Researcher: What surface does this nanobody cover on its target, the barrier-to-autointegration factor-like protein of Mercenaria mercenaria?

The target sequence is MPSKKVKKFASEPVGNKHVSEVGGIGEKFGKQLEEEDYEYAKDLLIEFMRLGETERRFKRFLGKLLPRANTKHIQDCYESVAGWCDNYPKEKYLLLYPKHESEE

The starting binder is QVQLVESGGGLVQAGGSLRLSCAASGFTVNNYNMYWYRQAPGKEREWVAAILPGSDIAEYADSVKGRFTISRDNAKNTVYLQMNSLKPEDTAVYYCYVRINGEYWGQGTQVTVSA

Predicted starting complex, target first:
Amino acid sequence: MPSKKVKKFASEPVGNKHVSEVGGIGEKFGKQLEEEDYEYAKDLLIEFMRLGETERRFKRFLGKLLPRANTKHIQDCYESVAGWCDNYPKEKYLLLYPKHESEE
Amino acid sequence: QVQLVESGGGLVQAGGSLRLSCAASGFTVNNYNMYWYRQAPGKEREWVAAILPGSDIAEYADSVKGRFTISRDNAKNTVYLQMNSLKPEDTAVYYCYVRINGEYWGQGTQVTVSA
Repeated sequence: MPSKKVKKFASEPVGNKHVSEVGGIGEKFGKQLEEEDYEYAKDLLIEFMRLGETERRFKRFLGKLLPRANTKHIQDCYESVAGWCDNYPKEKYLLLYPKHESEE
Repeated sequence: QVQLVESGGGLVQAGGSLRLSCAASGFTVNNYNMYWYRQAPGKEREWVAAILPGSDIAEYADSVKGRFTISRDNAKNTVYLQMNSLKPEDTAVYYCYVRINGEYWGQGTQVTVSA
């Protein structure tokens, strides 16, 4: 059964949620991610898209950053991030390519 | 059902050009990020190019920037990869990719660039 944290994250707008609101990411792993410049949940969403939206590349990235995370932590984080992107297909592109260009 | 079929690969000399096609069915290509990936012998599959939905905005890996161009023909529901100034290092199987509640890959098309 997917955790309540995974379901909650994937079903709500991301805004400026802290990275520890992502399923599988608690206080300890959240601090480790902050130290690697992943303070906000949106930073992981952006990274997932920059890695080309594949489970394999994202889980490998997580495993390198969080070597003590078990397979459930990694799976929950992936499901939160991928689930959010699947539920917000247009909004995810705005995170990656915001409409701030002056030539508009 | 979602299907991706690549074509246009072949053998070409260094400095040459090829155009790859990815014919899609089961979805509208203009509604999703469409990607090209490649996998060289003995290496992991790597991202090459992406084209955003509803726009001509594209992104490229540094190794192909300025030489490759991704494009889309919405009437044919097809994505292309124009590859110019090919190098032996570009030798790989090229894959079309889309994420729609899961991962969908084409069968791949072989590109071989001889010195």

Modeller: It covers a mostly helical patch, including the target's Gly52–Thr54 loop, Arg56, Arg57, Arg60, Asp86, Tyr93 and Tyr97. Numbering is sequential along each chain, rather than following an antibody scheme. All structures and binding effects here are predictions, not experimental findings.

Researcher: What does Y32S/Y35E do in CDR1?

Modeller: It ranks far lower than the start. Binder Tyr32 only grazes target Tyr93, but binder Tyr35 lies against target Gly52 and Glu53 and hydrogen-bonds to the latter. The candidate has no reliable pose. Placing one acid beside another may be costly, though the mutations are not separated.

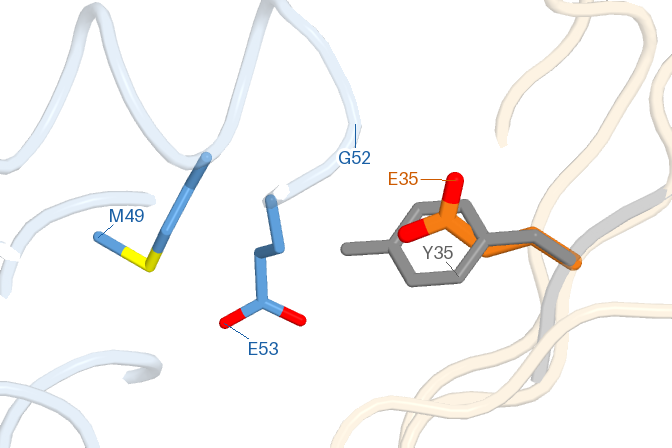
Y35E overlaid on the earlier pose near target Met49, Gly52 and Glu53, with the old side chain gray, the new one orange and target residues blue. Only one of the repeated predictions is pictured each time, with dashes for its possible hydrogen bonds; only those that persist from model to model count as bonds in the text.

Researcher: And Y97P in CDR3?

Modeller: That is expected to hurt badly. Binder Tyr97 rests on target Glu53 and Thr54 and hydrogen-bonds to the Glu53 backbone. Proline cannot reproduce that bond and may distort the strand; the binding arrangement becomes uncertain.

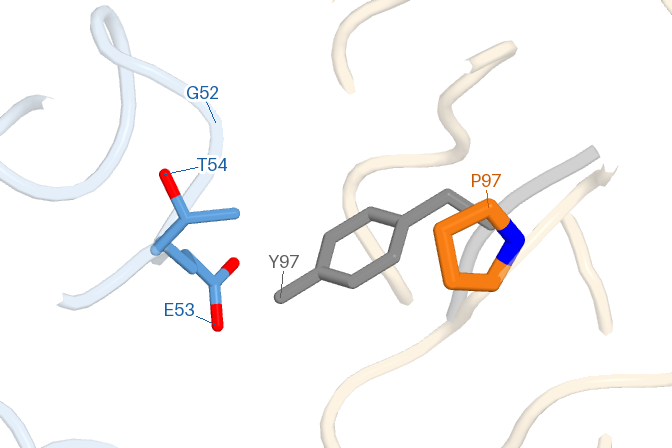
Y97P beside target Gly52, Glu53 and Thr54.

Researcher: How does N33F fare?

Modeller: It is computed to be unfavorable. Binder Asn33, in CDR1, contacts target Tyr93 and makes a backbone hydrogen bond with it. Phenylalanine gives no dependable pose, perhaps because its ring crowds the site.

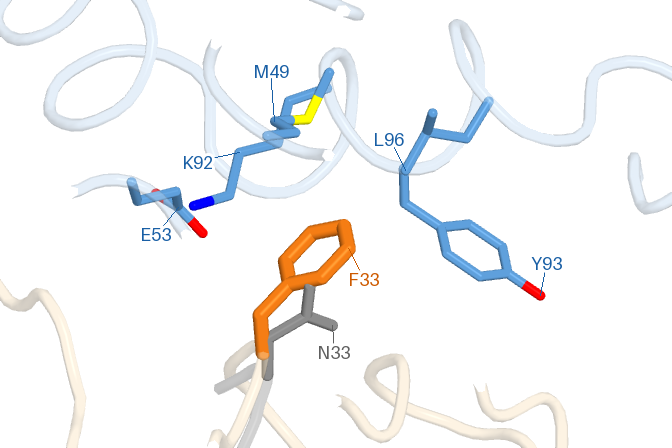
N33F near target Met49, Glu53 and Tyr93.

Researcher: What about Y32R/N33L?

Modeller: The ranking is essentially unchanged. Binder Arg32 brushes target Pro89 and Tyr93, while Leu33 trades asparagine's Tyr93 contacts for a hydrophobic one with target Met49. Framework Glu44 also gains packing against target Arg56. Gains and losses may cancel, and the start remains the current lead.

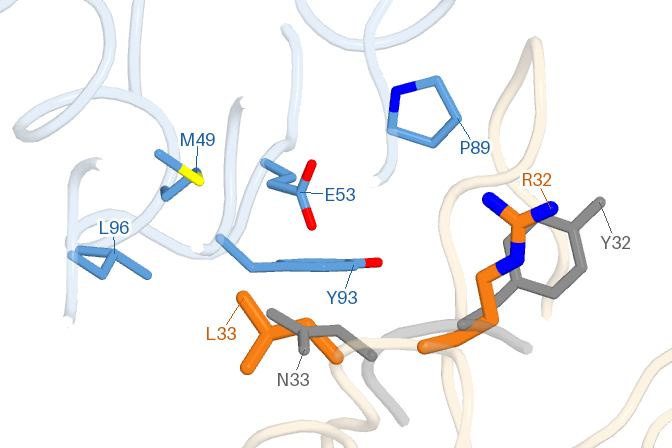
Y32R/N33L near target Met49, Pro89 and Tyr93.

Researcher: What happens with Y35S/N101D?

Modeller: It ranks lower, with no trustworthy pose. Serine is probably too short to replace binder Tyr35 against target Gly52 and Glu53. In CDR3, Asn101 just reaches target Asp86, which could repel an aspartate. Either mutation might be responsible.

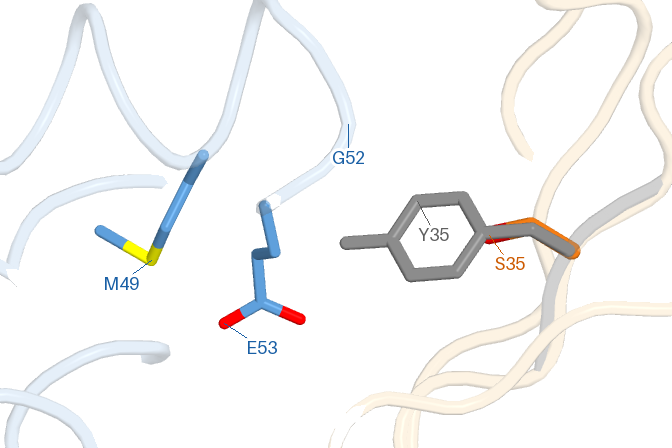
Y35S overlaid on the earlier pose, with target Met49, Gly52 and Glu53.

Researcher: And L52S/E59N in CDR2?

Modeller: The pair is expected to hurt. Binder Leu52 and Glu59 both lean on target Tyr97, and Glu59 hydrogen-bonds to it. The shorter replacements may leave that ring poorly covered, but their placement is unresolved.

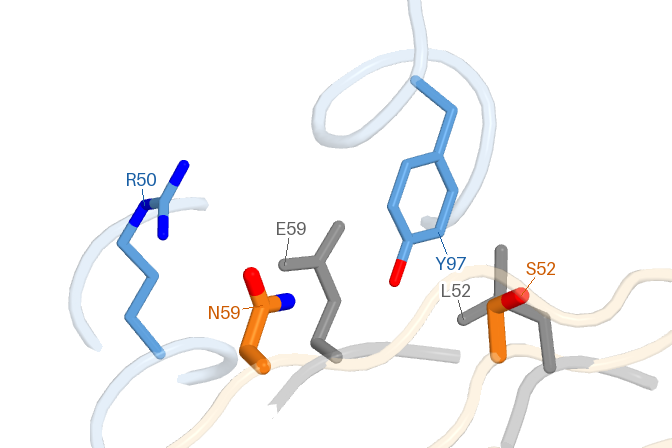
L52S/E59N near target Arg50 and Tyr97.

Researcher: What does E59V do alone?

Modeller: It is computed to be unfavorable, without a settled pose. Valine's side chain cannot make glutamate's hydrogen bond to target Tyr97, suggesting that binder position 59 benefits from a long polar group.

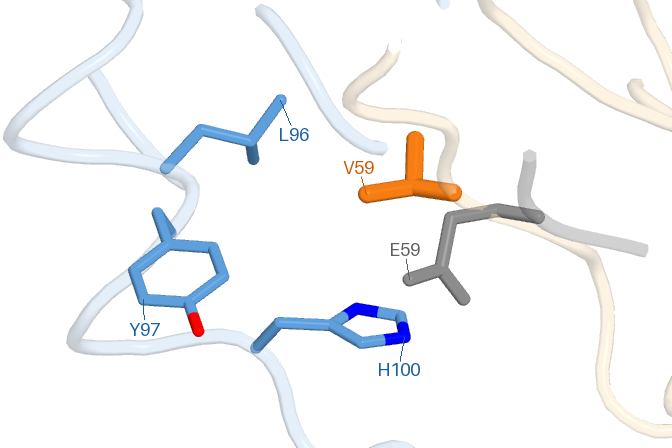
E59V near target Leu96, Tyr97 and His100.

Researcher: How about R99E/E103Q in CDR3?

Modeller: This candidate ranks much lower. Binder Arg99 lies against target Phe48 and Glu53, hydrogen-bonds to Tyr78 and forms a salt bridge with Asp86. Binder Glu103 contacts target Thr54 and the Glu55 backbone. No convincing pose remains. Reversing a charge between two target acids is the likelier cause, though it is not isolated.

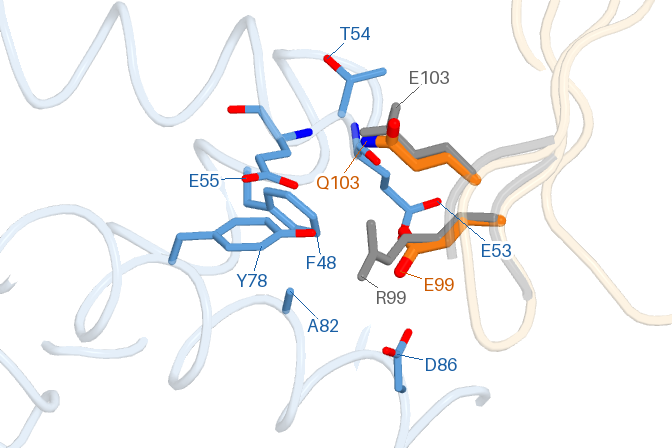
R99E/E103Q overlaid on the earlier pose, near target Glu53, Thr54, Tyr78 and Asp86.

Researcher: What comes of L52F/N101K?

Modeller: It ranks higher and becomes the current lead. Binder Phe52 keeps leucine's contact with target Tyr97 and adds Leu96. Binder Lys101 sits against target Asp86, which asparagine only skimmed. A broader hydrophobic surface and a complementary charge are both plausible contributors.

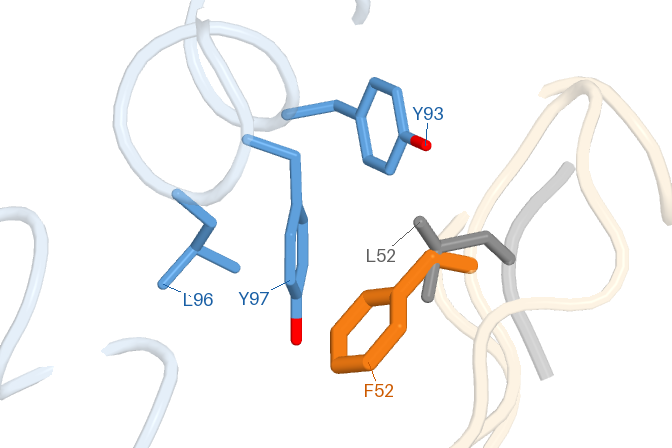
L52F near target Tyr93, Leu96 and Tyr97.

Researcher: And P53Q on that background?

Modeller: It is expected to help greatly, and the current lead takes it on. In CDR2, binder Pro53 rests against target Tyr93. Glutamine preserves that contact and adds a hydrogen bond to the backbone of target Pro89. Its amide can donate a bond that proline cannot, which probably explains much of the gain.

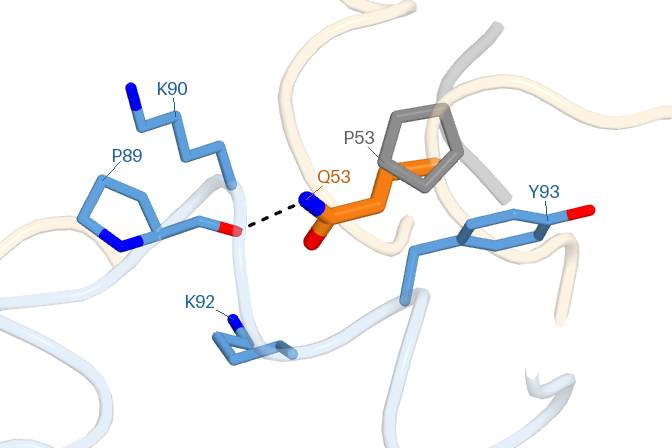
P53Q near target Pro89, Lys92 and Tyr93.

Researcher: What does N33Y do?

Modeller: It is computed to be strongly unfavorable. In the current lead, binder Asn33 hydrogen-bonds to target Glu53; with tyrosine, the pose is uncertain. Since phenylalanine also ranks lower and leucine is tolerated alongside Y32R, aromatic bulk looks like the problem.

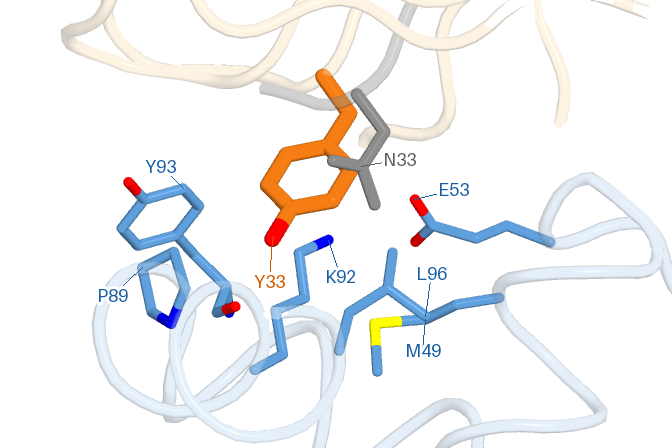
N33Y near target Met49, Glu53 and Tyr93.

Researcher: How does F52R compare?

Modeller: It ranks far lower and cannot be placed reliably. Binder Phe52 covers target Leu96 and Tyr97, a largely nonpolar surface that probably offers little compensation for burying arginine's charge.

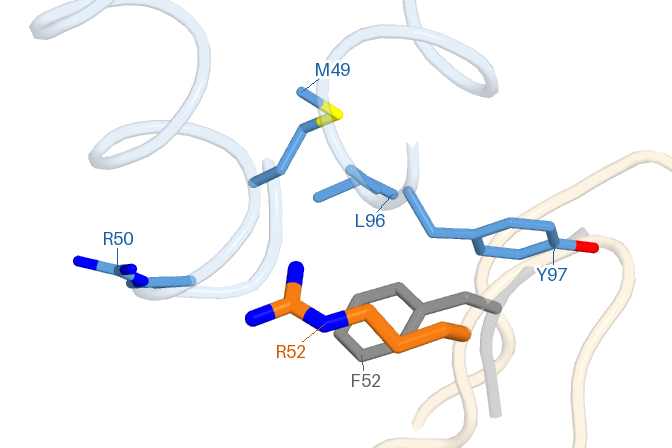
F52R near target Arg50, Leu96 and Tyr97.

Researcher: What about Y35G/I57L?

Modeller: Together they are expected to hurt severely. Binder Tyr35 now hydrogen-bonds to the target Met49 backbone as well as contacting Gly52 and Glu53, and glycine removes that whole side chain. Leucine also reshapes CDR2's Ile57, which touches target Tyr97. With no clear pose, their shares are unknown.

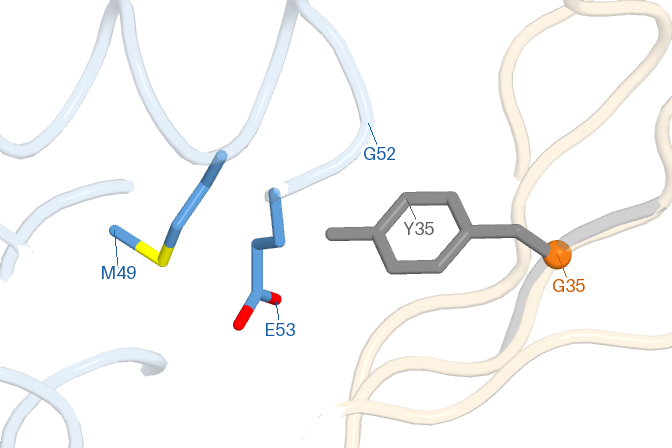
Y35G overlaid on the earlier pose, beside target Met49, Gly52 and Glu53.

Researcher: And Y35Q/F52S?

Modeller: The ranking is much lower, and the pose is unresolved. The binder loses one ring against target Gly52 and Glu53 and another against Leu96 and Tyr97. Glutamine can hydrogen-bond, but neither replacement offers a broad, flat face, so lost packing is a reasonable explanation.

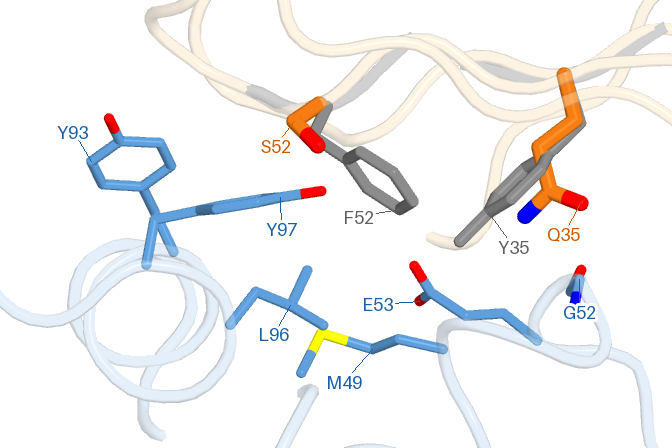
Y35Q/F52S overlaid on the earlier pose, near target Gly52, Glu53, Leu96 and Tyr97.

Researcher: What happens with R99K?

Modeller: It is computed to be highly unfavorable, with no dependable pose. Lysine keeps the charge but lacks arginine's flat guanidinium group, which can donate hydrogen bonds in several directions. Engaging target Tyr78 and Asp86 while lying against Phe48 and Glu53 seems to require that shape.

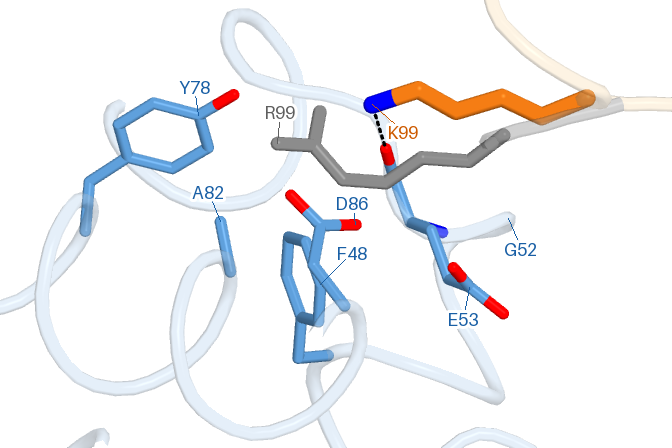
R99K near target Phe48, Glu53, Tyr78 and Asp86.

Researcher: How does N31D/G54M fare?

Modeller: It ranks higher, so both mutations join the current lead. Binder position 31, in CDR1, makes no lasting target contact either way. In CDR2, Met54 reaches target Tyr93, where glycine had no steady contact. Methionine's flexible, nonpolar chain suits an aromatic face, although Asp31 could contribute indirectly.

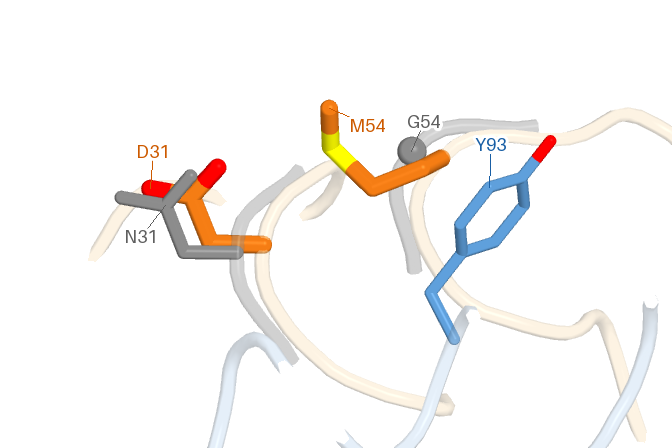
N31D/G54M with target Tyr93.

Researcher: And I57A/K101L?

Modeller: That is expected to hurt substantially. Binder Ala57 still touches target Tyr97, and Leu101 still touches target Asp86, so the contacts alone do not explain it. Reduced hydrophobic surface and the loss of a positive charge beside an acid are possibilities.

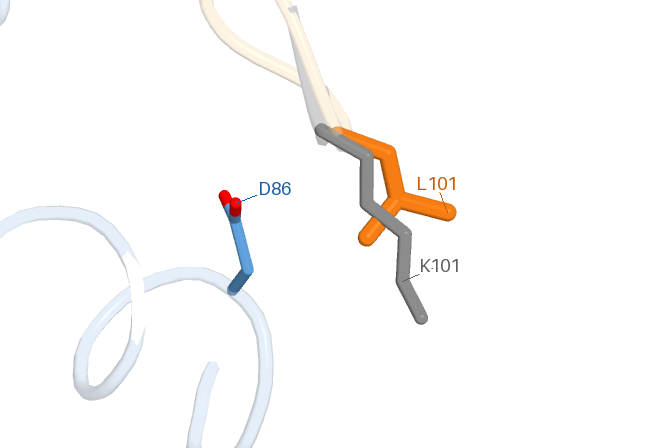
K101L beside target Asp86.

Researcher: What does F52L/Q53R do?

Modeller: It ranks far lower, without a reliable pose. In the current lead, binder Phe52 contacts target Leu96, and Gln53 bonds to the target Pro89 backbone while resting on Tyr93. Leucine offers less surface, and arginine may fit poorly near target Lys90 and Lys92. Neither effect is isolated.

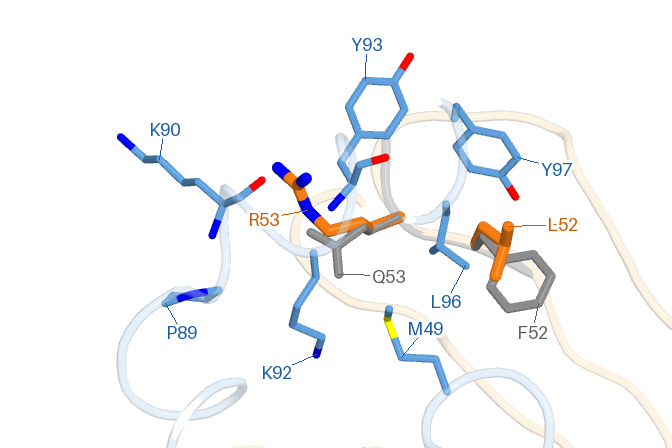
F52L/Q53R overlaid on the earlier pose, near target Pro89, Lys92, Tyr93 and Leu96.

Researcher: Which design is best overall?

Modeller: The one carrying N31D/L52F/P53Q/G54M/N101K. It ranks far higher than the start, and its predicted interface is confident.

Its sequence is QVQLVESGGGLVQAGGSLRLSCAASGFTVNDYNMYWYRQAPGKEREWVAAIFQMSDIAEYADSVKGRFTISRDNAKNTVYLQMNSLKPEDTAVYYCYVRIKGEYWGQGTQVTVSA

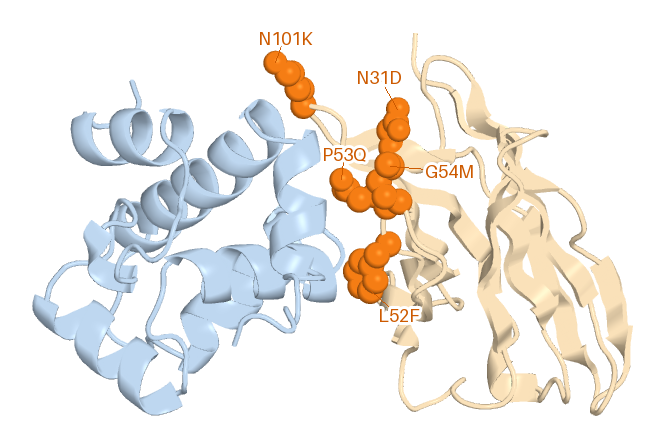
The final complex, with the target pale blue, the binder pale orange and side chains that differ from the start as orange spheres.

Researcher: What does this target want from a binder?

Modeller: The predictions favor enclosing the target's Gly52–Thr54 loop with binder Tyr35, Tyr37, Tyr97, Glu103 and Trp105, combining packing with hydrogen bonds to the target backbone. They also favor matched charges: binder Arg99 and Lys101 at target Asp86, Glu44 at target Arg56 and Arg60, and Glu59, which in the final model pairs with target Arg50. Tyr37, Glu44 and Trp105 are never varied, so their support is purely structural.

On the target's Tyr93, Leu96 and Tyr97, the predictions favor hydrophobic cover from binder Met54, Phe52 and Ile57. The clearest single gain is binder Gln53, whose amide reaches the target Pro89 backbone.

They argue against aromatic rings at binder position 33, arginine at 52, valine at 59, proline at 97 and even lysine at 99. Replacing binder Tyr35 also looks risky, as does an acid facing target Asp86, though that evidence comes only from paired mutations.